Researcher: The target is a molybdenum cofactor cytidylyltransferase from Gammaproteobacteria. Its site spans the N-terminus, several loops and neighbouring helices and strands. The binder is an antibody Fv, numbered sequentially along each chain.

Target: MKSVSAILLAAGESRRMGKPNKLELDANGISLLRRTAKILLESELQEVVVVVGHEADKTKSLISGLPLKIVMNDDYQKGQMSSVHKGLESLTQESDGVMICLSDQPLLESSDINIIIEAFENRSSGSVLVPTYQGQRGNPIILAQEQRSAILNGQKNLGCRRLIEKNPELVTSFEMDNNHVVFDLDTPEDYAAFQQNSNQKSDQNKQANNK

Starting binder: VH: QVQLQQSDAELVKPGASVKISCKASGYTYTSSQMHWVKQKPEQGLEWIGYIRRYSGNAKYNEKFKGKATLTADKSSSTAYMQLNSLTSEDSAVYFCKMLHYGYWGQGTTLTVSS VL: DIVMTQSQKFMSTSLGNRVSVTCKASQNIKTGLAWFQQKPGQSPKTLIYSADNRFSGVPDRFTGSGSGTDFTLTINNVQSEDLAEYFCQQAKKSPYTFGGGTKLEIK

Predicted structure:
């Protein structure tokens, strides 16, 4: 049995002209960030730390009352890896792995998280578990303890993407049976597709209730 | 609100076994980890172990290996702790707890009396 | 195992006072510490996790501080309902050990 702690990244500047704030998108009556935090807390993870930065007070309010640790990354403008580093420093429990979670994946479910943890536990090699769908690399990834130590001791300027790209021998891939790990909200097209799926689901529920 | 309801107090004889239950209910959030803690007045609080409710995997304090067996039934949201080969040293209040720092059950008093 | 020591077994104070309960770890646990309150005849309740984070519903007069090996639970403006025993627990490494407890009496 392998213990896995999670870092939920919520520190980045997601606002751009003409784009909605990803953290505030509401698919099911709650913010996307809050939905993701609840999914992680309902999984086999032992610990969840949320890293905030840009508009930290607003971000904190979206996840208020949840039993998780929130930490501020004042250096959020230096990129994702500064937030990963801050999260790693803030973890309170020893773990065999650390899951790096993004807040822009609206389709993730606790079952996906549990499958990824199981894949990490059953891996035969590598120190980075990467979920895939139809050959596309997805998120969240799990870093084994030796990668946590390496990041904390020296490699602060490498992003998780570059770590994977520079060290393919350290990577174990696990193919998922759905696209949840590769679907994120990055473009107006992604947002429109997400809204269409939500409207179709709501319309189907309304039609069923009207019978 | 999350609520943890434990089974009733037990009075048992030395050498017997007992199975204490802990049922989670309330808001849909639940950690998969259910922790168990022993409390004796003179000896304080001791962590026994936890079980992952979805996988059924358990981790134990070495002191309680062979004494305690943790199981879970995810269909009923119930975790169980069985205590074997009971002696007077097992007389205590036993708590379940959600996560390391979550909500606590009301406690189950176990009395082992000859 | 990590030994958690609460050197004060018993403390007495008056309503409205400030009191500090201390906890010392036998090795560095960073911020991996929780505080619990147990009133007579009740189960424990979580007050503080990760050294300084208040659990849901815990009044602001409870604050946690410290890192490494030395930790403090501070109760400001002590109320009559604060009559309880207070325990620390380390969350760094299994077995997750508790301190021996500190009983707070309010005169």
């Amino acid at each position: 049995m392998k213990s896995v702690s999670a870092i939920l990244l919520a520190a980045g500047e997601s606002r751009r002209m003409g784009k909605p704030n990803k953290l505030e998108l509401d698919a099911n009556g709650i913010s996307l960030l809050r939905r993701t935090a609840k999914i992680l807390l309902e999984s086999e993870l032992q610990e969840v730390v949320v890293v905030v930065g840009h508009e930290a007070d607003k971000t904190k309010s979206l996840i208020s009352g949840l039993p998780l640790k929130i930490v501020m990354n004042d250096d959020y403008q230096k990129g994702q890896m500064s937030s990963v580093h801050k999260g790693l420093e803030s973890l309170t429990q020893e773990s065999d792995g650390v899951m790096i979670c993004l807040s822009d994946q609206p389709l993730l479910e606790s079952s996906d998280i549990n499958i990824i943890i199981e894949a990490f536990e059953n891996r035969s090699s590598g120190s980075v578990l990467v979920p895939t769908y139809q050959g596309q690399r997805g998120n969240p990834i799990i870093l084994a303890q030796e990668q946590r130590s390496a990041i904390l001791n020296g490699q602060k300027n490498l992003g998780c993407r570059r770590l994977i790209e520079k060290n393919p021998e350290l990577v174990t891939s696990f193919e998922m049976d759905n696209n949840h790990v590769v679907f994120d909200l990055d473009t107006p097209e992604d947002y429109a597709a997400f809204q269409q799926n939500s409207n179709q689901k709501s319309d189907q529920n309304k039609q069923a209730n009207n019978k | 609100q999350v609520q943890l309801q434990q089974s009733d107090a037990e009075l048992v004889k030395p050498g017997a076994s007992v199975k204490i239950s802990c049922k989670a209910s309330g808001y849909t959030y639940t950690s998969s980890q259910m922790h168990w803690v022993k409390q004796k007045p003179e000896q304080g609080l001791e962590w026994i172990g936890y079980i992952r409710r979805y996988s059924g995997n358990a981790k134990y304090n070495e002191k309680f290996k062979g004494k305690a067996t943790l199981t879970a039934d995810k269909s009923s949201s119930t975790a169980y702790m069985q205590l074997n080969s009971l002696t007077s040293e097992d007389s205590a209040v036993y708590f379940c707890k959600m996560l390391h720092y979550g909500y606590w059950g009301q406690g189950t008093t176990l009395t082992v009396s000859s | 195992d990590i030994v958690m020591t609460q050197s004060q077994k018993f403390m007495s104070t008056s309503l409205g006072n400030r009191v500090s309960v201390t906890c010392k770890a036998s090795q560095n646990i960073k911020t991996g510490l929780a505080w619990f309150q147990q009133k007579p005849g009740q189960s424990p309740k979580t007050l503080i996790y990760s050294a300084d984070n208040r659990f849901s519903g815990v009044p602001d007069r409870f604050t946690g501080s410290g890192s490494g090996t030395d930790f403090t639970l501070t109760i400001n403006n002590v109320q009559s309902e604060d009559l309880a025993e207070y325990f620390c627990q380390q969350a760094k490494k299994s077995p997750y050990t508790f301190g021996g407890g500190t009983k707070l009496e309010i005169k």

Modeller: Every structure and binding change here is computed, not measured. Initially, heavy CDR2 meets target Met1, Glu44 and Glu121, heavy CDR1 and CDR3 reach target Pro67, and the light chain touches target Leu68, Lys69 and Glu94. The parent always means the best design so far.

Researcher: Is heavy Ser32His/Gln33Leu/Arg52Asp neutral as far as binding goes?

Modeller: No, it's predicted to be very detrimental. In the parent, heavy Ser32 hydrogen-bonds to target Ser43, heavy Gln33 grazes target Gln46, and heavy Arg52 forms a salt bridge with target Glu121. The mutant can't be placed reliably. Aspartate beside target Glu44 and Glu121 may be repelled, though any of the swaps could contribute.

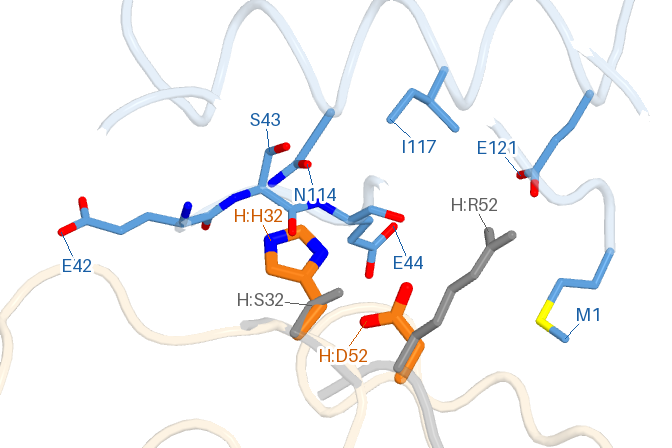
Heavy Arg52Asp and Ser32His overlaid on the parent's pose near target Ser43, Glu44 and Glu121, with old side chains gray, new ones orange and target residues blue. Here and below, any dashes link polar atoms that lie close in one sampled model; a bond that most other predictions lack is treated as absent in the text.

Researcher: Assuming heavy Ser55Gly were built, would it beat the parent?

Modeller: Probably not; it's predicted to fall short. This CDR2 serine hydrogen-bonds to target Glu44 through both backbone and side chain, while glycine keeps no lasting contact. Losing the hydroxyl and adding flexibility may loosen the loop.

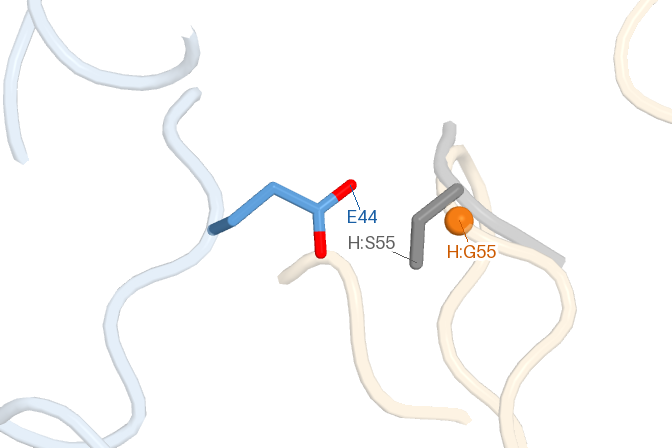
Heavy Ser55Gly beside target Glu44.

Researcher: Is heavy Ser32Leu with light Ser50Thr/Lys92Leu a stronger binder than the parent?

Modeller: No, it's modelled as equivalent, so the parent stays. Light Leu92 keeps the backbone bond to target Glu94 and adds packing there and on Gln93, while light Thr50 meets target Thr92. However, heavy Leu32 loses serine's bond to target Ser43, and light Tyr49 releases target Leu68. Gains and losses may cancel.

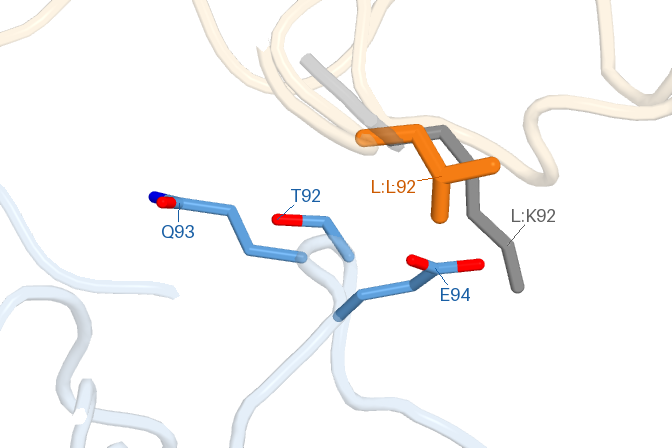
Light Lys92Leu beside target Thr92, Gln93 and Glu94.

Researcher: Tell me whether light Ala91Phe gains or loses affinity.

Modeller: Neither; predicted affinity is about the same, and the swap isn't kept. This CDR3 position goes from brushing target Gln93 to hydrogen-bonding with it, through the binder's backbone rather than the new ring. Light Lys92 also gains a salt bridge to target Glu94, without evident benefit.

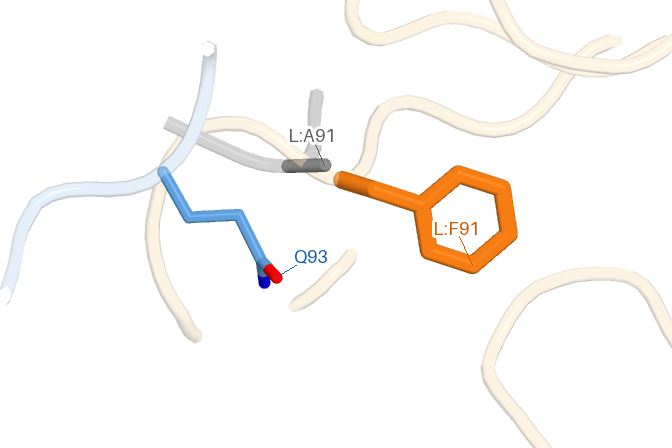
Light Ala91Phe beside target Gln93.

Researcher: Say we engineered in light Lys92Arg. Gain, loss, or no real change?

Modeller: A predicted gain, and this mutant becomes the parent. Arginine retains the backbone bond to target Glu94, rests against target Thr92 and Glu94, and hydrogen-bonds to the Thr92 backbone. The charge is unchanged, so its longer reach and extra hydrogen-bond donors probably suit this loop.

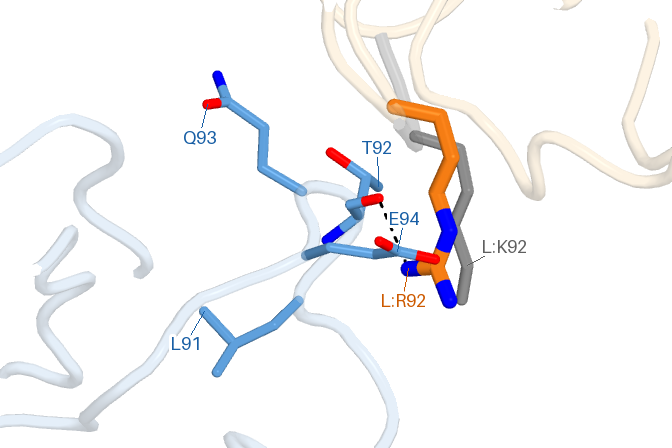
Light Lys92Arg along the target loop from Leu91 to Glu94.

Researcher: Should heavy Ser31Asn with light Thr31Glu/Phe55Tyr be avoided?

Modeller: No, it boosts predicted binding, and all three swaps join the parent. Light Glu31 turns a hydrogen bond with target Lys69 into a salt bridge, and light Tyr55 settles onto target Pro67, which phenylalanine only grazes. Heavy Asn31, like serine, makes only glancing contact. Charge pairing and ring packing are plausible causes, but no swap is isolated.

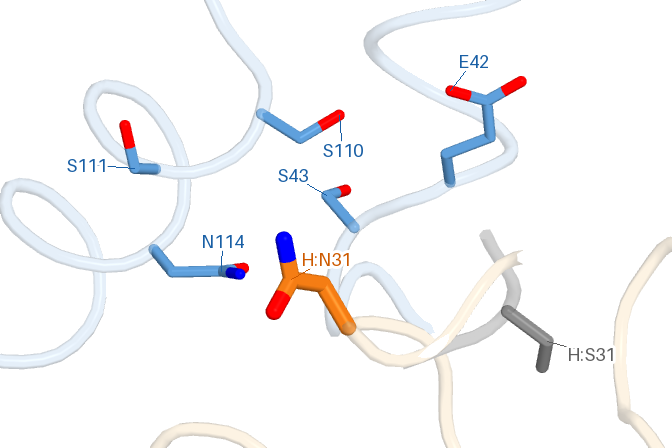
Heavy Ser31Asn near target Glu42, Ser110 and Asn114, with the old binder overlaid on the new pose.

Researcher: Is heavy Tyr29Ser a neutral change for binding?

Modeller: Yes, it's predicted to be neutral, and the parent stays. The CDR1 tyrosine lies against target Glu42, whereas serine has no stable partner. That ring contact appears dispensable.

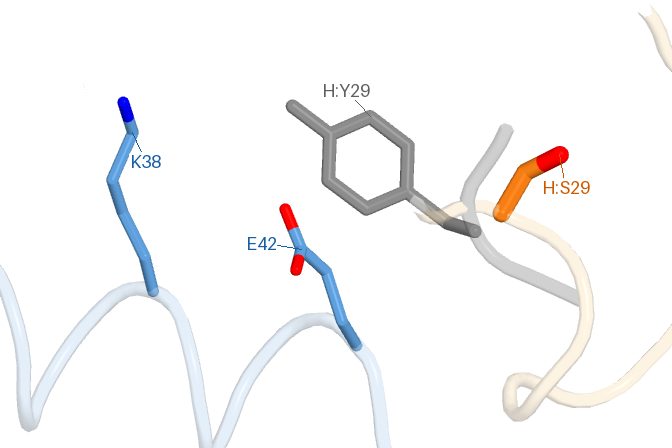
Heavy Tyr29Ser near target Lys38 and Glu42.

Researcher: If heavy Tyr27Asp/Tyr54Leu/Ser55Asn were built, would it outdo the parent?

Modeller: Probably not; binding is expected to be weaker. Heavy Tyr54 covers target Glu44, Asn114 and Ile115, but leucine keeps only Asn114. Heavy positions 54 and 55 also lose their backbone bonds to target Glu44. Heavy position 27 has no steady contact either way, so I suspect the CDR2 swaps.

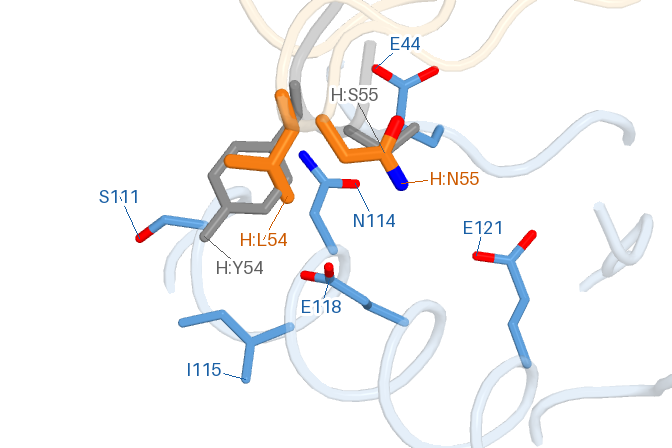
Heavy Tyr54Leu and Ser55Asn among target Glu44, Asn114, Ile115 and Glu118.

Researcher: Does heavy Tyr101Phe with light Glu31Asp/Gly32Ala bind more strongly than the parent?

Modeller: No, it's computed to be equivalent and isn't adopted. Heavy Phe101 preserves the ring contacts with target Leu41 and Pro67, and light Asp31 preserves the salt bridge to target Lys69. Light Asp31 and Ala32 add contact with target Thr92, while light Lys30 loses bonds to the target backbone at Glu89 and Leu91. Keeping the ring and the charge may be enough.

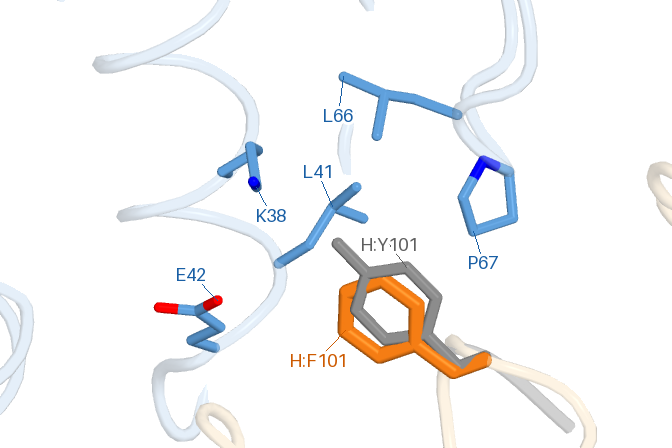
Heavy Tyr101Phe beside target Leu41, Glu42 and Pro67.

Researcher: Tell me whether heavy Leu99Phe with light Asn53Trp/Tyr96Lys gains or loses affinity.

Modeller: It loses predicted affinity. Heavy Phe99 keeps target Gln46 and adds Gln93, light Trp53 gains packing on target Lys69 and Ile70, and light position 96 stays marginal. Meanwhile, light Glu31 loses its salt bridge to target Lys69. The bulky tryptophan may disturb that pairing, though its effect can't be separated from the others.

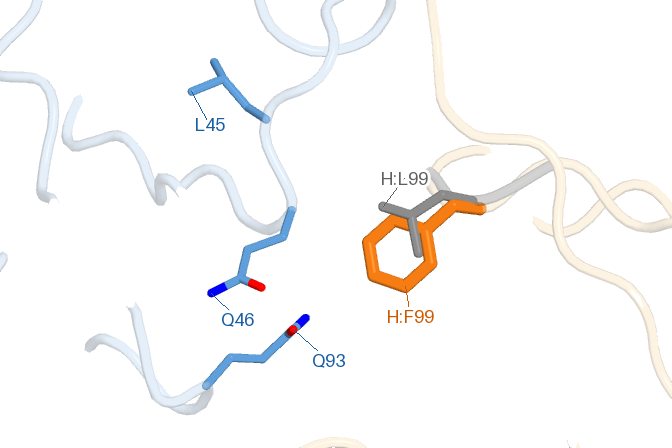
Heavy Leu99Phe near target Leu45, Gln46 and Gln93.

Researcher: Say we introduced heavy Asn31Thr with light Gly32Leu/Asn53Ser. Gain, loss, or no real change?

Modeller: A large predicted loss. All three positions only skim the target in the parent, and the mutant has no trustworthy bound structure, so contacts don't explain it. One guess is that light position 32, beside target Thr92, has room for alanine but not leucine.

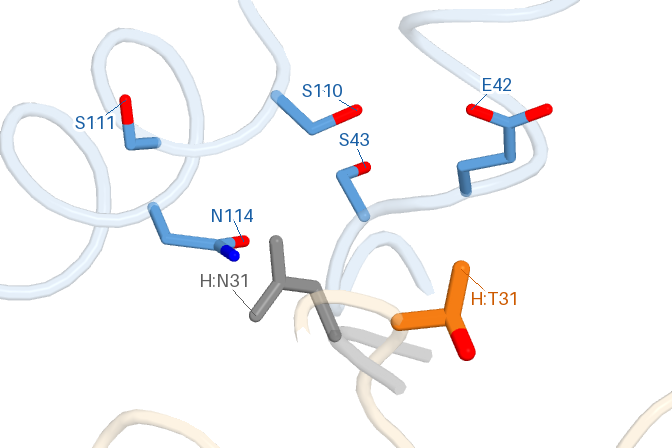
Heavy Asn31Thr overlaid on the parent's pose near target Glu42, Ser110 and Asn114.

Researcher: Should heavy Tyr50Trp be avoided?

Modeller: Yes, modelled binding drops. Either ring touches target Met1, but with tryptophan, heavy Arg52 and Lys59 lose that methionine, and heavy Gln33 loses its bond to the target Glu44 backbone. The larger ring probably displaces its neighbours.

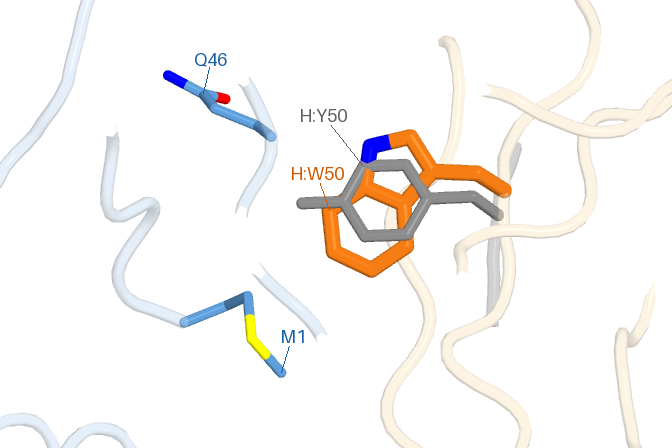
Heavy Tyr50Trp beside target Met1 and Gln46.

Researcher: Is heavy Arg52Trp neutral as far as binding goes?

Modeller: No, it's predicted to be detrimental. Arginine forms salt bridges with target Glu44 and Glu121 and hydrogen-bonds to the target Lys2 backbone. Tryptophan trades these for packing along target Glu44, Leu45 and Gln46. Together with the aspartate mutant, this suggests that the acidic patch needs a positive partner.

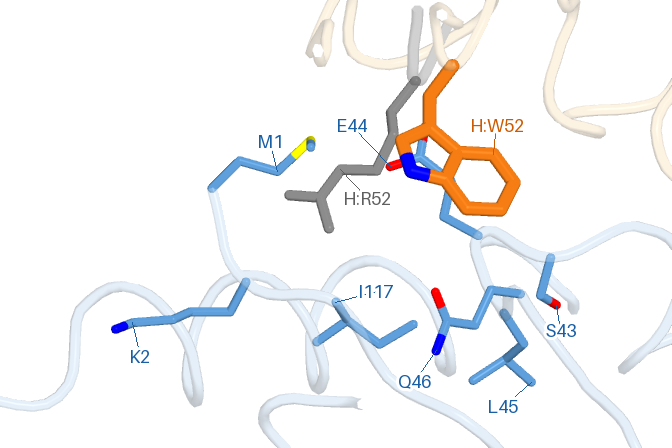
Heavy Arg52Trp among target Met1, Lys2, Glu44 and Gln46.

Researcher: Assuming heavy Tyr54Thr/Tyr101Arg with light Ser50Thr were built, would it beat the parent?

Modeller: Probably not; it's expected to bind less well. Heavy Thr54 hydrogen-bonds to target Glu44 but gives up tyrosine's packing. Heavy Arg101 leaves target Leu41 and Pro67 for a salt bridge with Glu42, and light position 50 remains peripheral. The new polar contacts seemingly can't replace the rings, though which loss matters more is unclear.

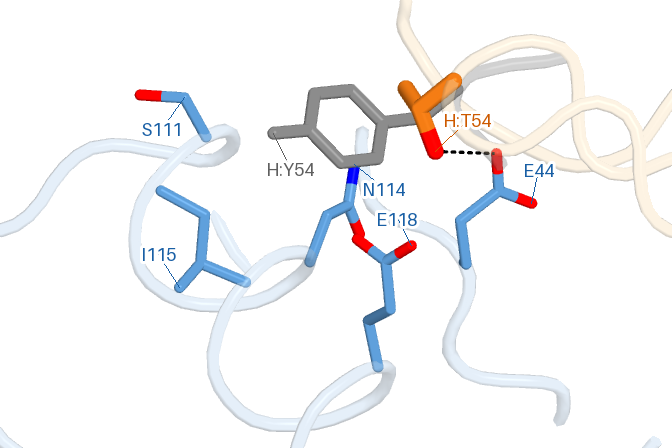
Heavy Tyr54Thr near target Glu44, Asn114 and Ile115.

Researcher: Is heavy Asn57His a stronger binder than the parent?

Modeller: No, they're predicted to be even, so asparagine stays. Both side chains rest on target Met1, which seems to accept either. Heavy Gln33 and light Tyr96 gain hydrogen bonds to target Gln46, with no clear payoff.

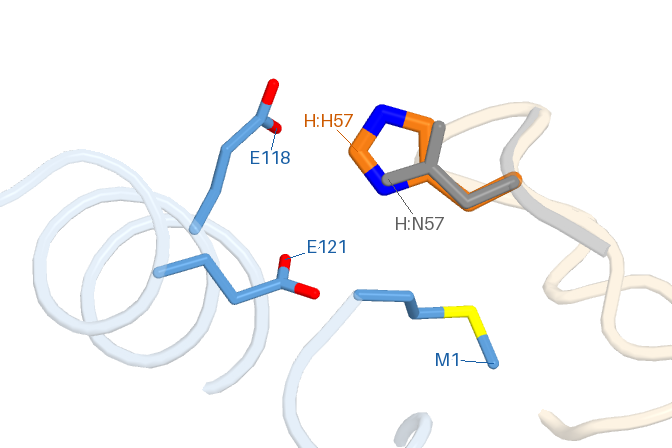
Heavy Asn57His near target Met1, Glu118 and Glu121.

Researcher: Tell me whether light Tyr96Pro gains or loses affinity.

Modeller: Neither; computed affinity is essentially unchanged, and the parent stays. Tyrosine only brushes target Gln46 and Gln93, so losing those contacts plausibly costs little. Heavy Tyr54 and Ser55 also lose their backbone bonds to target Glu44, which cautions against blaming earlier losses on those bonds alone.

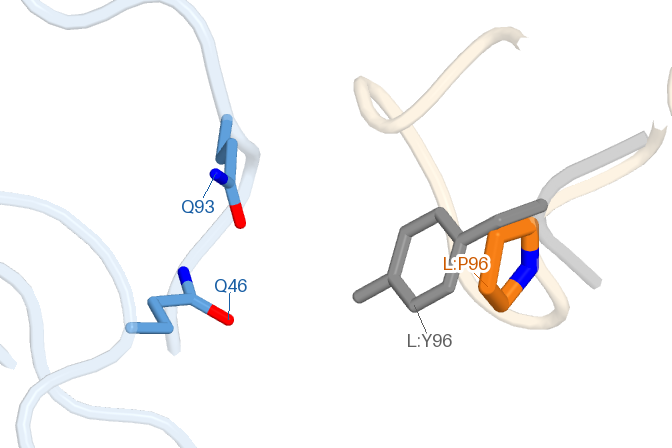
Light Tyr96Pro near target Gln46 and Gln93.

Researcher: Which design is best overall?

Modeller: The one carrying heavy Ser31Asn and light Thr31Glu/Phe55Tyr/Lys92Arg. It's predicted to bind better than the start, with a confidently modelled interface.

Final binder: VH: QVQLQQSDAELVKPGASVKISCKASGYTYTNSQMHWVKQKPEQGLEWIGYIRRYSGNAKYNEKFKGKATLTADKSSSTAYMQLNSLTSEDSAVYFCKMLHYGYWGQGTTLTVSS VL: DIVMTQSQKFMSTSLGNRVSVTCKASQNIKEGLAWFQQKPGQSPKTLIYSADNRYSGVPDRFTGSGSGTDFTLTINNVQSEDLAEYFCQQARKSPYTFGGGTKLEIK

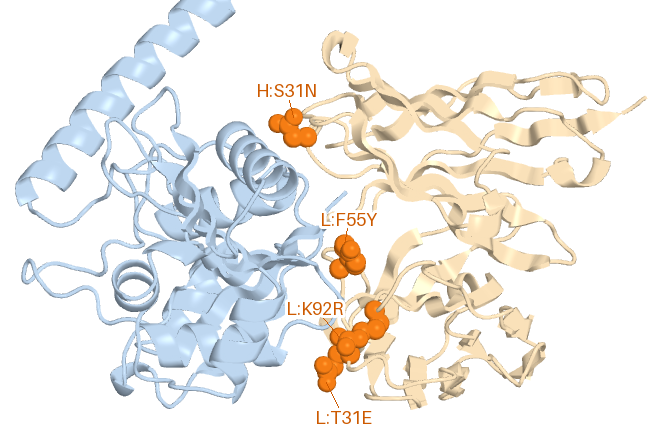
The whole final complex, with the target pale blue, the binder pale orange and side chains that differ from the start as orange spheres.

Researcher: What does this target want from a binder?

Modeller: The predictions favor arginine at heavy 52, facing target Glu44 and Glu121, and at light 92, reaching the target Thr92 backbone. They also prefer tyrosine to tryptophan at heavy 50, beside target Met1, and serine to glycine at heavy 55. Single swaps support each of these.

Combined swaps suggest, less firmly, an acidic side chain at light 31 for target Lys69, and aromatic rings at heavy 54 for target Asn114 and Ile115, at heavy 101 for target Leu41 and Pro67, and at light 55, preferably tyrosine, for that same proline. The predictions argue against removing the positive charge at heavy 52, crowding target Met1, loosening heavy CDR2, replacing the rings at heavy 54 and 101 with nonaromatic side chains and, tentatively, putting a bulky residue at light 32.